The target is the GNAT domain toxin component of a Leptospira toxin-antitoxin system.

Target sequence: MFFETKQTKEWVGFTGFLNVSFEASFTPAVEIGWRLNFSFWNRGYATEAASTCLHYGFERLGFPKVVSFTSVLNTRSQSVMKRIGLKEIGFFRHPNLPSEHTLSEHVLYQIANPNELRPVRFPFFKLNR

Starting minibinder: MKKVPFKLGGNVFQFLLIEDDREPVDVEVEEDDDGMVRIIVIYEDDSTEEYIFTLEELLSLLQ

In silico complex, binder last:
């Protein structure tokens, strides 16, 4: 059975920050991510939006570094990570997926805040306002 | 493309990405008991547009 999805206006997507919710060798960490409406893929919008978001995180939110990660099979998202300046730093198995799951292996990308002469010791952000 | 910053709870900061010729000047965010999130964009001409998502959709930023 299919339900009609209600939307009042067409949207392009989202980009933003989350505290990484699982424990791994690189956590605690702030991750950046994005999700586009399929109708708006292949227009450079993910790169544009994620770049704006990343600059906001560094300049306005003060993050010393940001990570992003995805399945090793997700070459589209990895391309966006590279275009906005993140560097591949390693791999990990996503702890919320079974180890035999085809999508369990993830690649980890990271970027340090270019305005930081040394890292600030905040492992995550707290949004109080 | 317009980029509308919003907050949801203490742990989420995002930009809603939209196509609109009007300039956004404010945003209101309402979460209901069913896990639906209403994002109301307010434009410089005082008009509004409403965008409705599940909380799950907004938290799925892993691409």
């Amino acid at each position: 059975m299919f339900f009609e999805t209600k939307q009042t206006k067409e949207w392009v997507g989202f980009t933003g920050f989350l505290n990484v919710s699982f424990e791994a060798s690189f956590t605690p960490a702030v991750e950046i991510g994005w999700r586009l409406n399929f109708s708006f893929w292949n227009r450079g919008y993910a790169t544009e939006a994620a770049s704006t978001c990343l600059h906001y995180g560094f300049e306005r939110l003060g993050f010393p570094k940001v990570v992003s990660f995805t399945s090793v099979l997700n070459t589209r998202s990895q391309s966006v990570m590279k275009r906005i300046g993140l560097k591949e730093i390693g791999f990990f198995r996503h702890p919320n997926l079974p180890s035999e799951h085809t999508l369990s292996e993830h690649v980890l990308y990271q970027i340090a805040n270019p305005n930081e002469l040394r890292p600030v010791r905040f492992p995550f952000f707290k949004l109080n306002r | 493309m317009k980029k509308v910053p919003f907050k949801l709870g203490g742990n989420v900061f995002q930009f809603l990405l939209i196509e609109d010729d009007r300039e956004p000047v404010d945003v209101e965010v309402e979460e209901d008991d069913d896990g639906m999130v209403r994002i109301i964009v307010i434009y410089e001409d005082d008009s509004t547009e409403e965008y409705i998502f599940t909380l799950e959709e907004l938290l799925s930023l892993l691409q």

Every structure and outcome here comes from computation, and nothing has been measured at the bench.

## Mutant 1: position 3

Versus the reference (the best design so far, here the starting one), a binder with valine in place of Lys3 is predicted to bind far worse. The lysine, on the binder's first strand, packs against target Glu48 and Thr52 and forms a salt bridge with Glu48. Short, uncharged valine holds no steady contact, and the pose shifts, probably for want of that anchor. Lys3 stays.

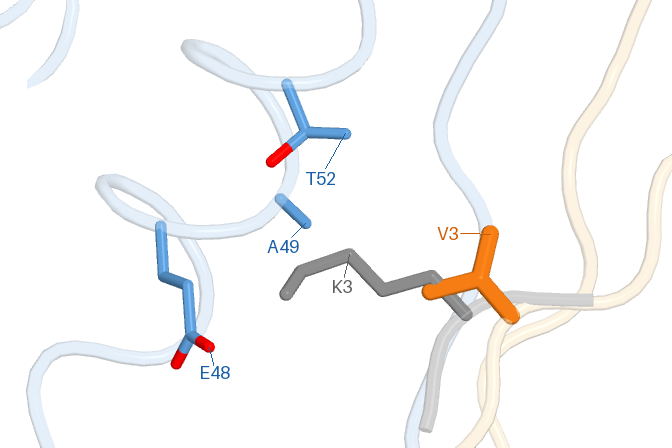
Valine in place of Lys3 near target Glu48 and Thr52, with the old side chain gray, the new one orange and target residues blue. Dashes in these pictures mark polar contacts in a single prediction; the text counts only contacts that most of the models share.

## Mutant 2: positions 3 and 62

Carrying valine in place of Lys3 and phenylalanine in place of Leu62, the binder is expected to attach less firmly. The salt bridge is again missing. In the terminal loop, Leu62 only grazes target Glu31 and Phe69, whereas phenylalanine lies across Gly16, Phe17, Leu18, Glu31 and Gly33. The setback is smaller than with Val3 alone, suggesting that the ring compensates in part. The pair is dropped.

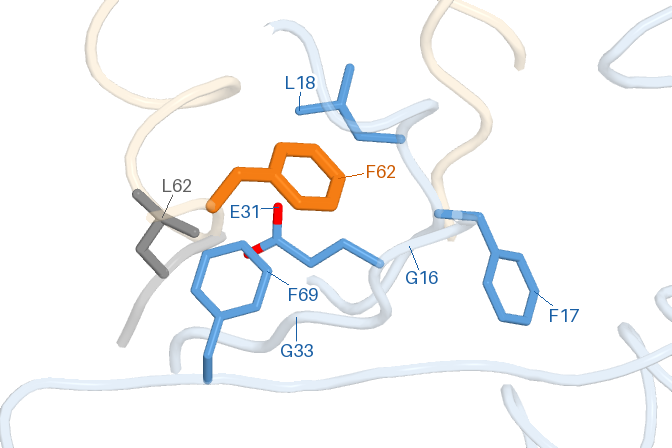
Phenylalanine in place of Leu62, with target Gly16, Phe17, Leu18, Glu31 and Gly33.

## Mutant 3: position 15

The form with glutamine in place of Phe15 is modelled to grip less tightly. Both residues, on the binder's second strand, make a backbone hydrogen bond with target Thr15. Glutamine adds another hydrogen bond there but gives up the ring's packing on Thr15, Cys53 and Tyr56, apparently a poor trade on this largely hydrophobic patch. Phe15 stays.

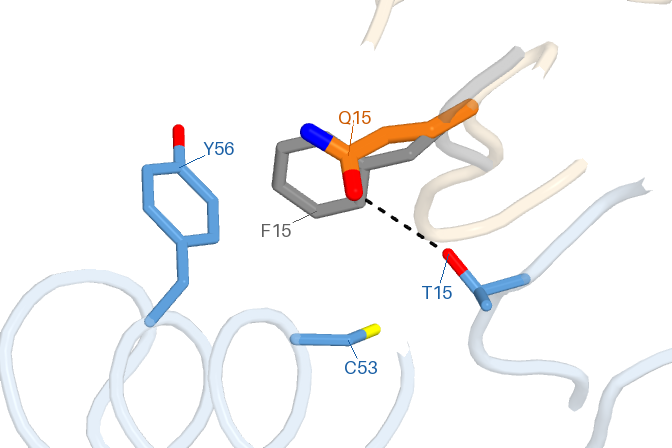
Glutamine in place of Phe15, with target Thr15, Cys53 and Tyr56.

## Mutant 4: positions 61 and 62

With valine in place of Leu61 and phenylalanine in place of Leu62, the binder is predicted to outbind the reference. Val61, on the binder's helix, keeps target Phe14, Gly33 and Trp34 and adds Arg35, but gives up Gly16, Leu18 and a backbone hydrogen bond with Trp34. Phe62 takes over Gly16 and Leu18 and also covers Phe17, Glu31 and Gly33, while binder Gln63 gains contacts with target Glu31 and Phe69. The smaller residue may make room for the ring to lie flat over the glycines. This mutant becomes the reference.

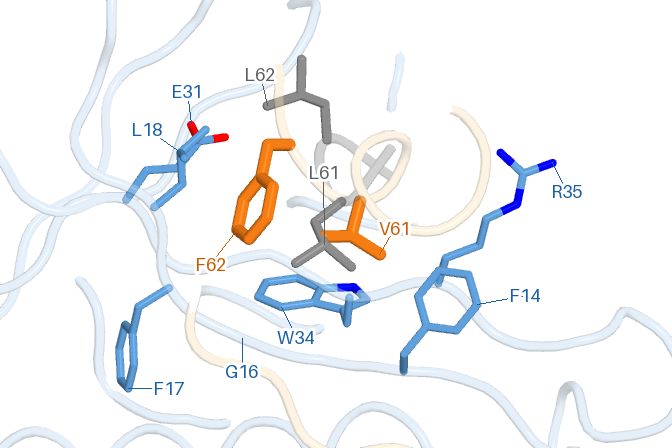
Valine in place of Leu61 and phenylalanine in place of Leu62, with target Phe14, Gly16, Leu18, Trp34 and Arg35.

## Mutant 5: position 12

Against the new reference, proline in place of Val12 is predicted to weaken binding greatly. The valine only brushes target Phe17, Leu18, Phe125 and Leu127, and proline brushes Phe17, so contacts explain little. Proline lacks a backbone amide hydrogen and may distort the binder's second strand, which pairs with the target. The edit is dropped.

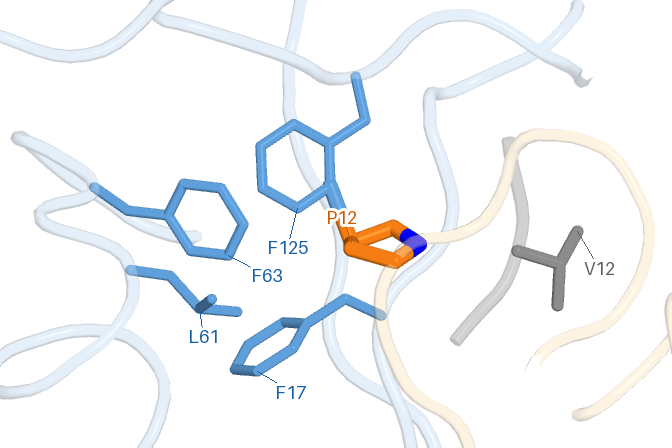
Proline in place of Val12 near target Phe17 and Phe125, with the old binder laid onto the new pose.

## Mutant 6: position 16

Carrying valine in place of Leu16, the binder is expected to attach far less firmly. This second-strand leucine has only glancing contact with target Trp11, Gly13 and Phe14 in the reference. The mutant cannot be placed with confidence, so its contacts offer no explanation. Leu16 stays.

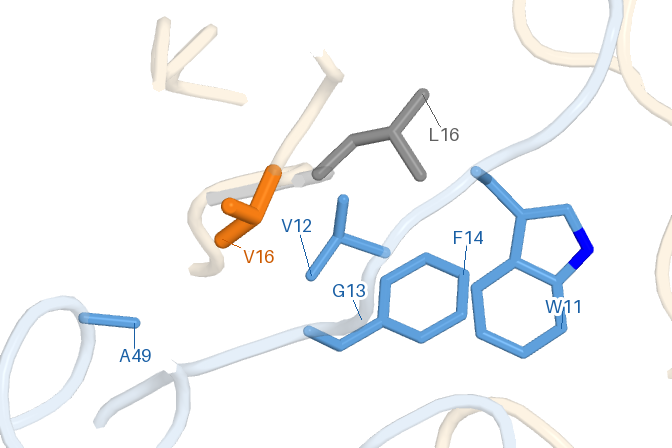
Valine in place of Leu16, with target Trp11, Gly13 and Phe14.

## Mutant 7: positions 11 and 62

The form with leucine in place of Asn11 and histidine in place of Phe62 is modelled to grip far less tightly. Leu11 packs on target Leu18, which the asparagine only skims. Histidine hydrogen-bonds to target Ile32, Trp34 and Ser68 but leaves the Gly16 to Leu18 stretch. The pose shifts, and binder Gln63 loses Glu31 and Phe69. The polar ring may fit poorly, though neither edit is isolated. Both are dropped.

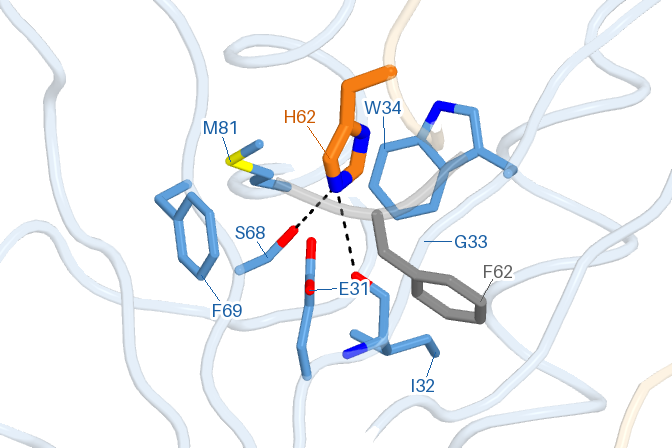
Histidine in place of Phe62 near target Ile32, Trp34 and Ser68, with the old binder laid onto the new pose.

## Mutant 8: positions 3 and 49

With valine in place of Lys3 and serine in place of Glu49, the binder is predicted to fall far below the reference. Val3 loses target Glu48 and Thr52, and Ser49, on the fifth strand, loses the glutamate's packing on target Lys9. Given the first mutant, the missing lysine could be enough to account for this. Neither edit is kept.

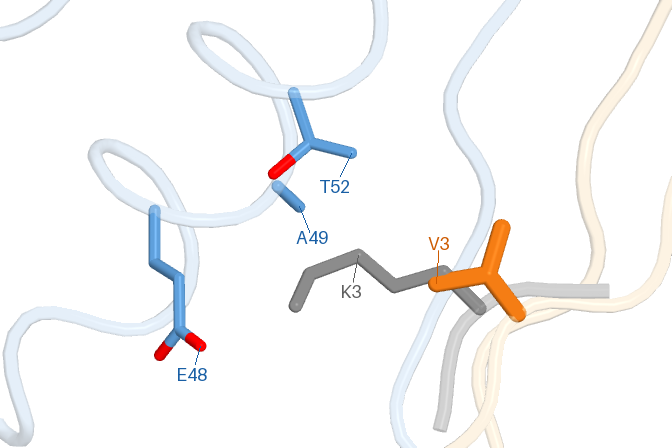
Valine in place of Lys3, with target Glu48, Ala49 and Thr52.

## Mutant 9: positions 13, 17, 18 and 63

Versus the reference, a binder with tryptophan in place of Phe13, methionine in place of Leu17, glycine in place of Ile18 and arginine in place of Gln63 is predicted to bind far worse. Trp13 loses the backbone bond with target Phe17, and Met17 loses those with target Val12 and Gly13, along with the packing at both positions. Gly18 gains a backbone bond with target Glu10, while Arg63 only grazes Thr70. Disrupted strand pairing is a likely cause, but no single edit can be blamed. All are dropped.

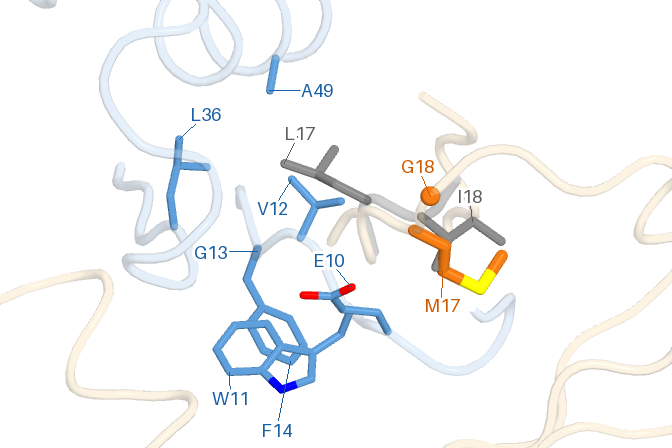
Methionine in place of Leu17 and glycine in place of Ile18, with target Glu10, Val12, Gly13 and Phe14.

## Mutant 10: positions 7, 51, 61 and 62

Carrying glutamate in place of Lys7, alanine in place of Tyr51, isoleucine in place of Val61 and tyrosine in place of Phe62, the binder is expected to attach far less firmly. Glu7 loses target Leu127 and Asn128, while Ala51 still meets Trp11. In a shifted pose, Ile61 occupies target Gly16 and Leu18, and Tyr62 merely brushes Trp34 and His94. Displacement of the ring may contribute, among several losses. The reference stands.

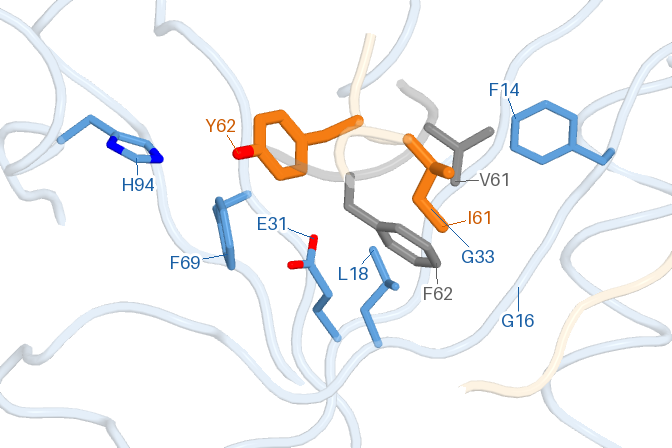
Isoleucine in place of Val61 and tyrosine in place of Phe62, with target Gly16, Leu18, Gly33 and His94.

## Mutant 11: positions 1 and 62

The form with phenylalanine in place of Met1 and arginine in place of Phe62 is modelled to grip far less tightly. Phe1 keeps methionine's partners, target Val12, Tyr45, Glu48 and Ala49. Arg62 leaves the ring's site and only skims target Trp34 and Arg35. The pose shifts and the binder's Lys3 salt bridge breaks. Charged arginine looks the likelier cause, though it is not tested alone. Both edits are dropped.

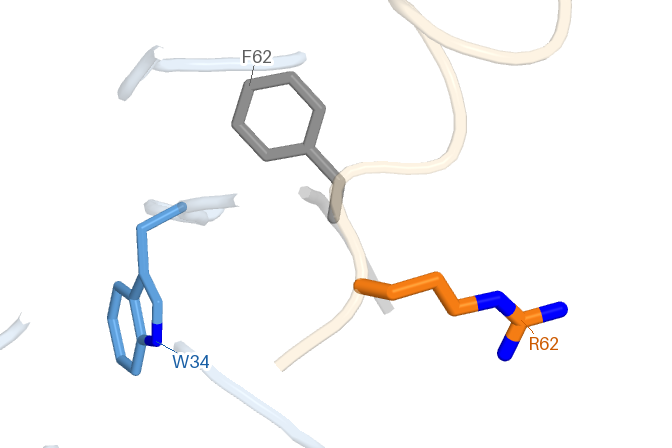
Arginine in place of Phe62 near target Trp34, with the old binder laid onto the new pose.

## Mutant 12: positions 15, 49, 62 and 63

With isoleucine in place of Phe15, threonine in place of Glu49, tryptophan in place of Phe62 and glutamate in place of Gln63, the binder is predicted to underperform the reference by a wide margin. The pose shifts, and Ile15 meets target Phe14 instead of Thr15, Cys53 and Tyr56. Thr49 keeps target Lys9, Trp62 loses Phe17 and Glu31, and Glu63 trades the glutamine's contacts for a bond to Asn74. These losses cannot be separated, and no edit is kept.

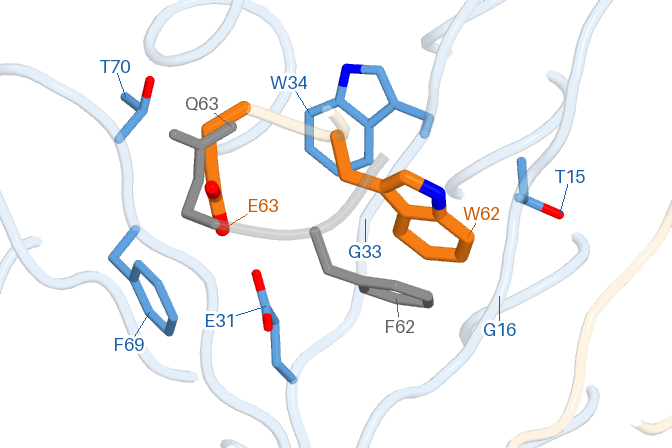
Tryptophan in place of Phe62 and glutamate in place of Gln63, with target Gly16, Glu31, Gly33 and Phe69.

## Mutant 13: position 14

Compared with the reference, methionine in place of Gln14 is predicted to improve binding. The second-strand glutamine rests on target Thr15 and Gly16, while methionine packs on target Phe14. A flexible, nonpolar side chain plausibly suits that aromatic ring better than an amide does. This mutant becomes the reference.

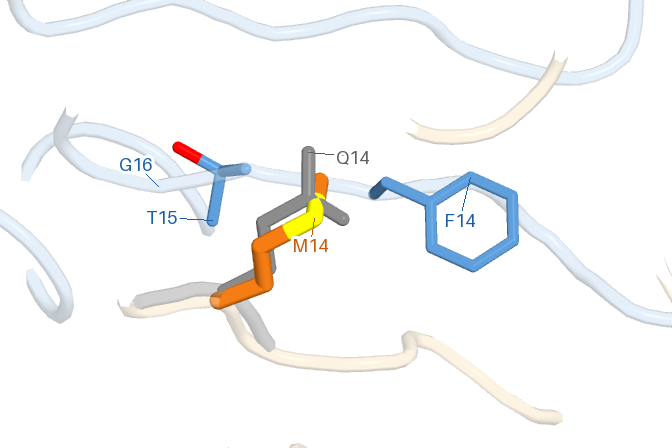
Methionine in place of Gln14, with target Phe14, Thr15 and Gly16.

## Mutant 14: position 62

Carrying tryptophan in place of Phe62, the binder is expected to attach less firmly. Tryptophan retains target Gly16, Leu18 and Gly33 but loses Phe17 and Glu31. Binder Val61 also loses target Phe14, and Gln63 loses Glu31 and Phe69, suggesting that the larger ring pushes its neighbors aside. Phe62 stays.

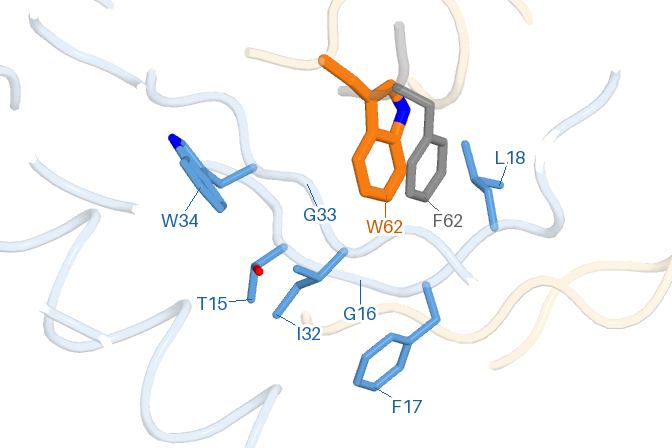
Tryptophan in place of Phe62, with target Gly16, Phe17, Leu18 and Gly33.

## Mutant 15: position 49

The form with serine in place of Glu49 is modelled to grip about as tightly as the reference. Packing on target Lys9 disappears with nothing to replace it, so that contact seems dispensable. This supports blaming Val3 in mutant 8. The reference is unchanged.

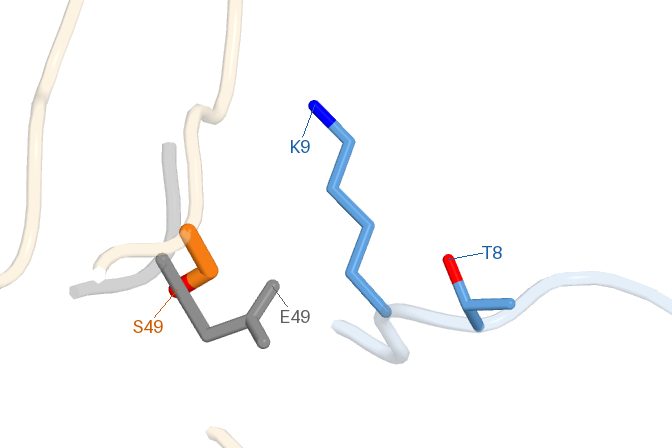
Serine in place of Glu49, with target Thr8 and Lys9.

## Mutant 16: positions 11, 13, 49 and 58

With glutamine in place of Asn11, glutamine in place of Phe13, serine in place of Glu49 and isoleucine in place of Leu58, the binder is predicted to outbind the reference. Gln13 preserves the backbone bond with target Phe17 and the packing on target Tyr56 and Leu61, and adds packing on Phe17. Ile58 keeps target Phe14, while Gln11 and Ser49 make no lasting contact. Binder Phe6 and Val12 gain target Phe14 and Leu18, respectively. The gain cannot be assigned to one edit, and all four enter the reference.

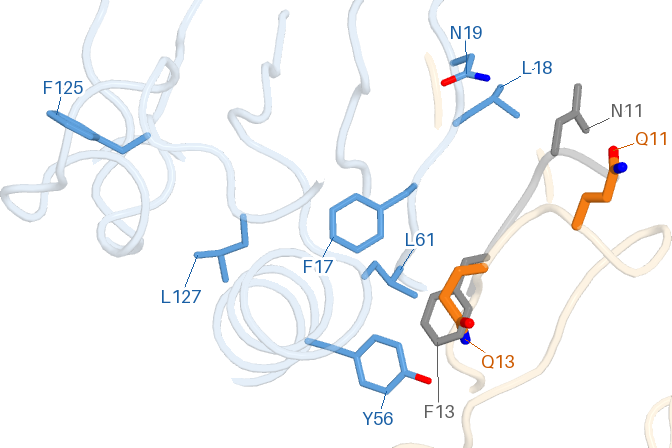
Glutamine in place of both Phe13 and Asn11, with target Phe17, Leu18, Tyr56 and Leu61.

## Mutant 17: position 1

Versus the reference, a binder with valine in place of Met1 is predicted to bind far worse. Methionine spans target Val12, Tyr45, Glu48 and Ala49, while valine touches only Tyr45. It is probably too short, since the larger phenylalanine in mutant 11 reaches the whole site. Met1 stays.

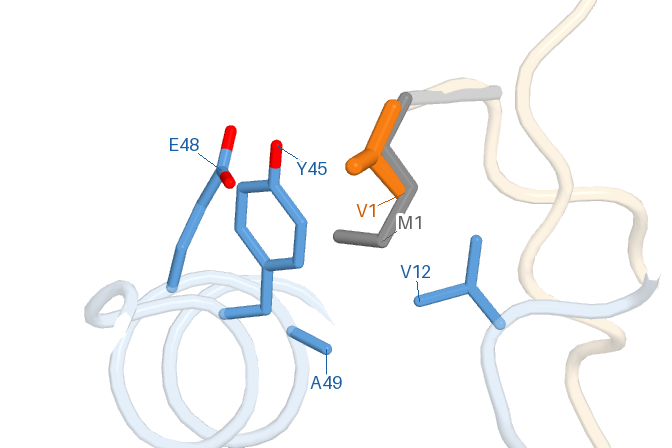
Valine in place of Met1, with target Val12, Tyr45, Glu48 and Ala49.

## Mutant 18: positions 17, 18, 19 and 63

Carrying isoleucine in place of Leu17, leucine in place of Ile18, asparagine in place of Glu19 and proline in place of Gln63, the binder is expected to attach far less firmly. Ile17 keeps its backbone bonds but loses target Phe14, and Leu18 retains target Trp11. Asn19 keeps target Phe40 but loses Glu10, Val12 and Tyr45, while Pro63 loses Glu31, Thr70 and His94. The losses may add up, and all four edits are dropped.

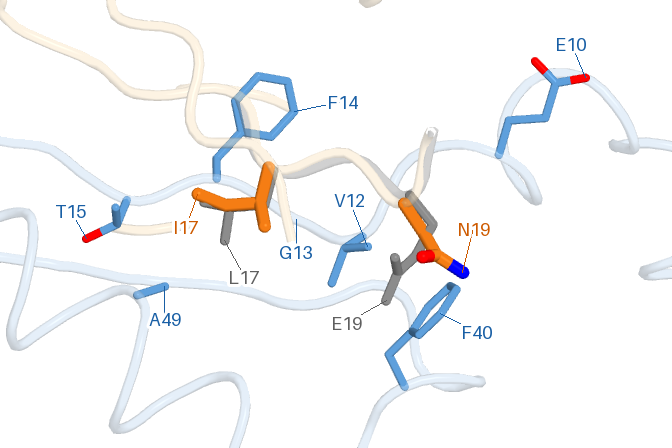
Isoleucine in place of Leu17 and asparagine in place of Glu19, with target Glu10, Val12, Phe14 and Phe40.

## The best design

Mutant 16 is the best overall, with a confidently modelled interface and predicted binding far better than the start. It carries Gln11, Gln13, Met14, Ser49, Ile58, Val61 and Phe62.

Final sequence: MKKVPFKLGGQVQMFLLIEDDREPVDVEVEEDDDGMVRIIVIYEDDSTSEYIFTLEEILSVFQ

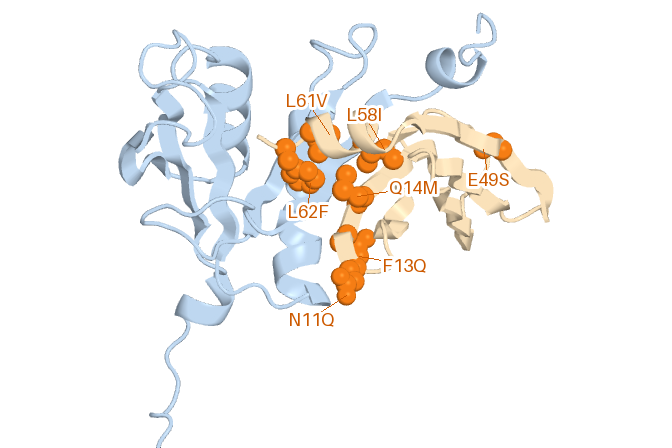
The final complex, with the target pale blue, the binder pale orange and side chains that differ from the start as orange spheres.

## What the target wants

The predictions favor a binder strand whose positions 13, 15 and 17 pair with target Val12 to Phe17, followed by Glu19 bonding to target Glu10 and Tyr45. Along that strand they favor methionine at 14, phenylalanine at 15 and leucine at 16 and 17, with hydrophobic binder residues gathered around target Phe14.

At the binder's N-terminus, they favor long Met1 and the Lys3 salt bridge to target Glu48. At the C-terminus, they favor compact Val61 beside Phe62, whose ring covers target Gly16 and Gly33, with Gln63 reaching Glu31 and His94. Binder position 49 tolerates serine.

They disfavor valine at binder positions 1, 3 and 16, proline at 12, glutamine at 15 and tryptophan at 62. Histidine, tyrosine and arginine at 62 also look unfavorable, though each appears only alongside other edits.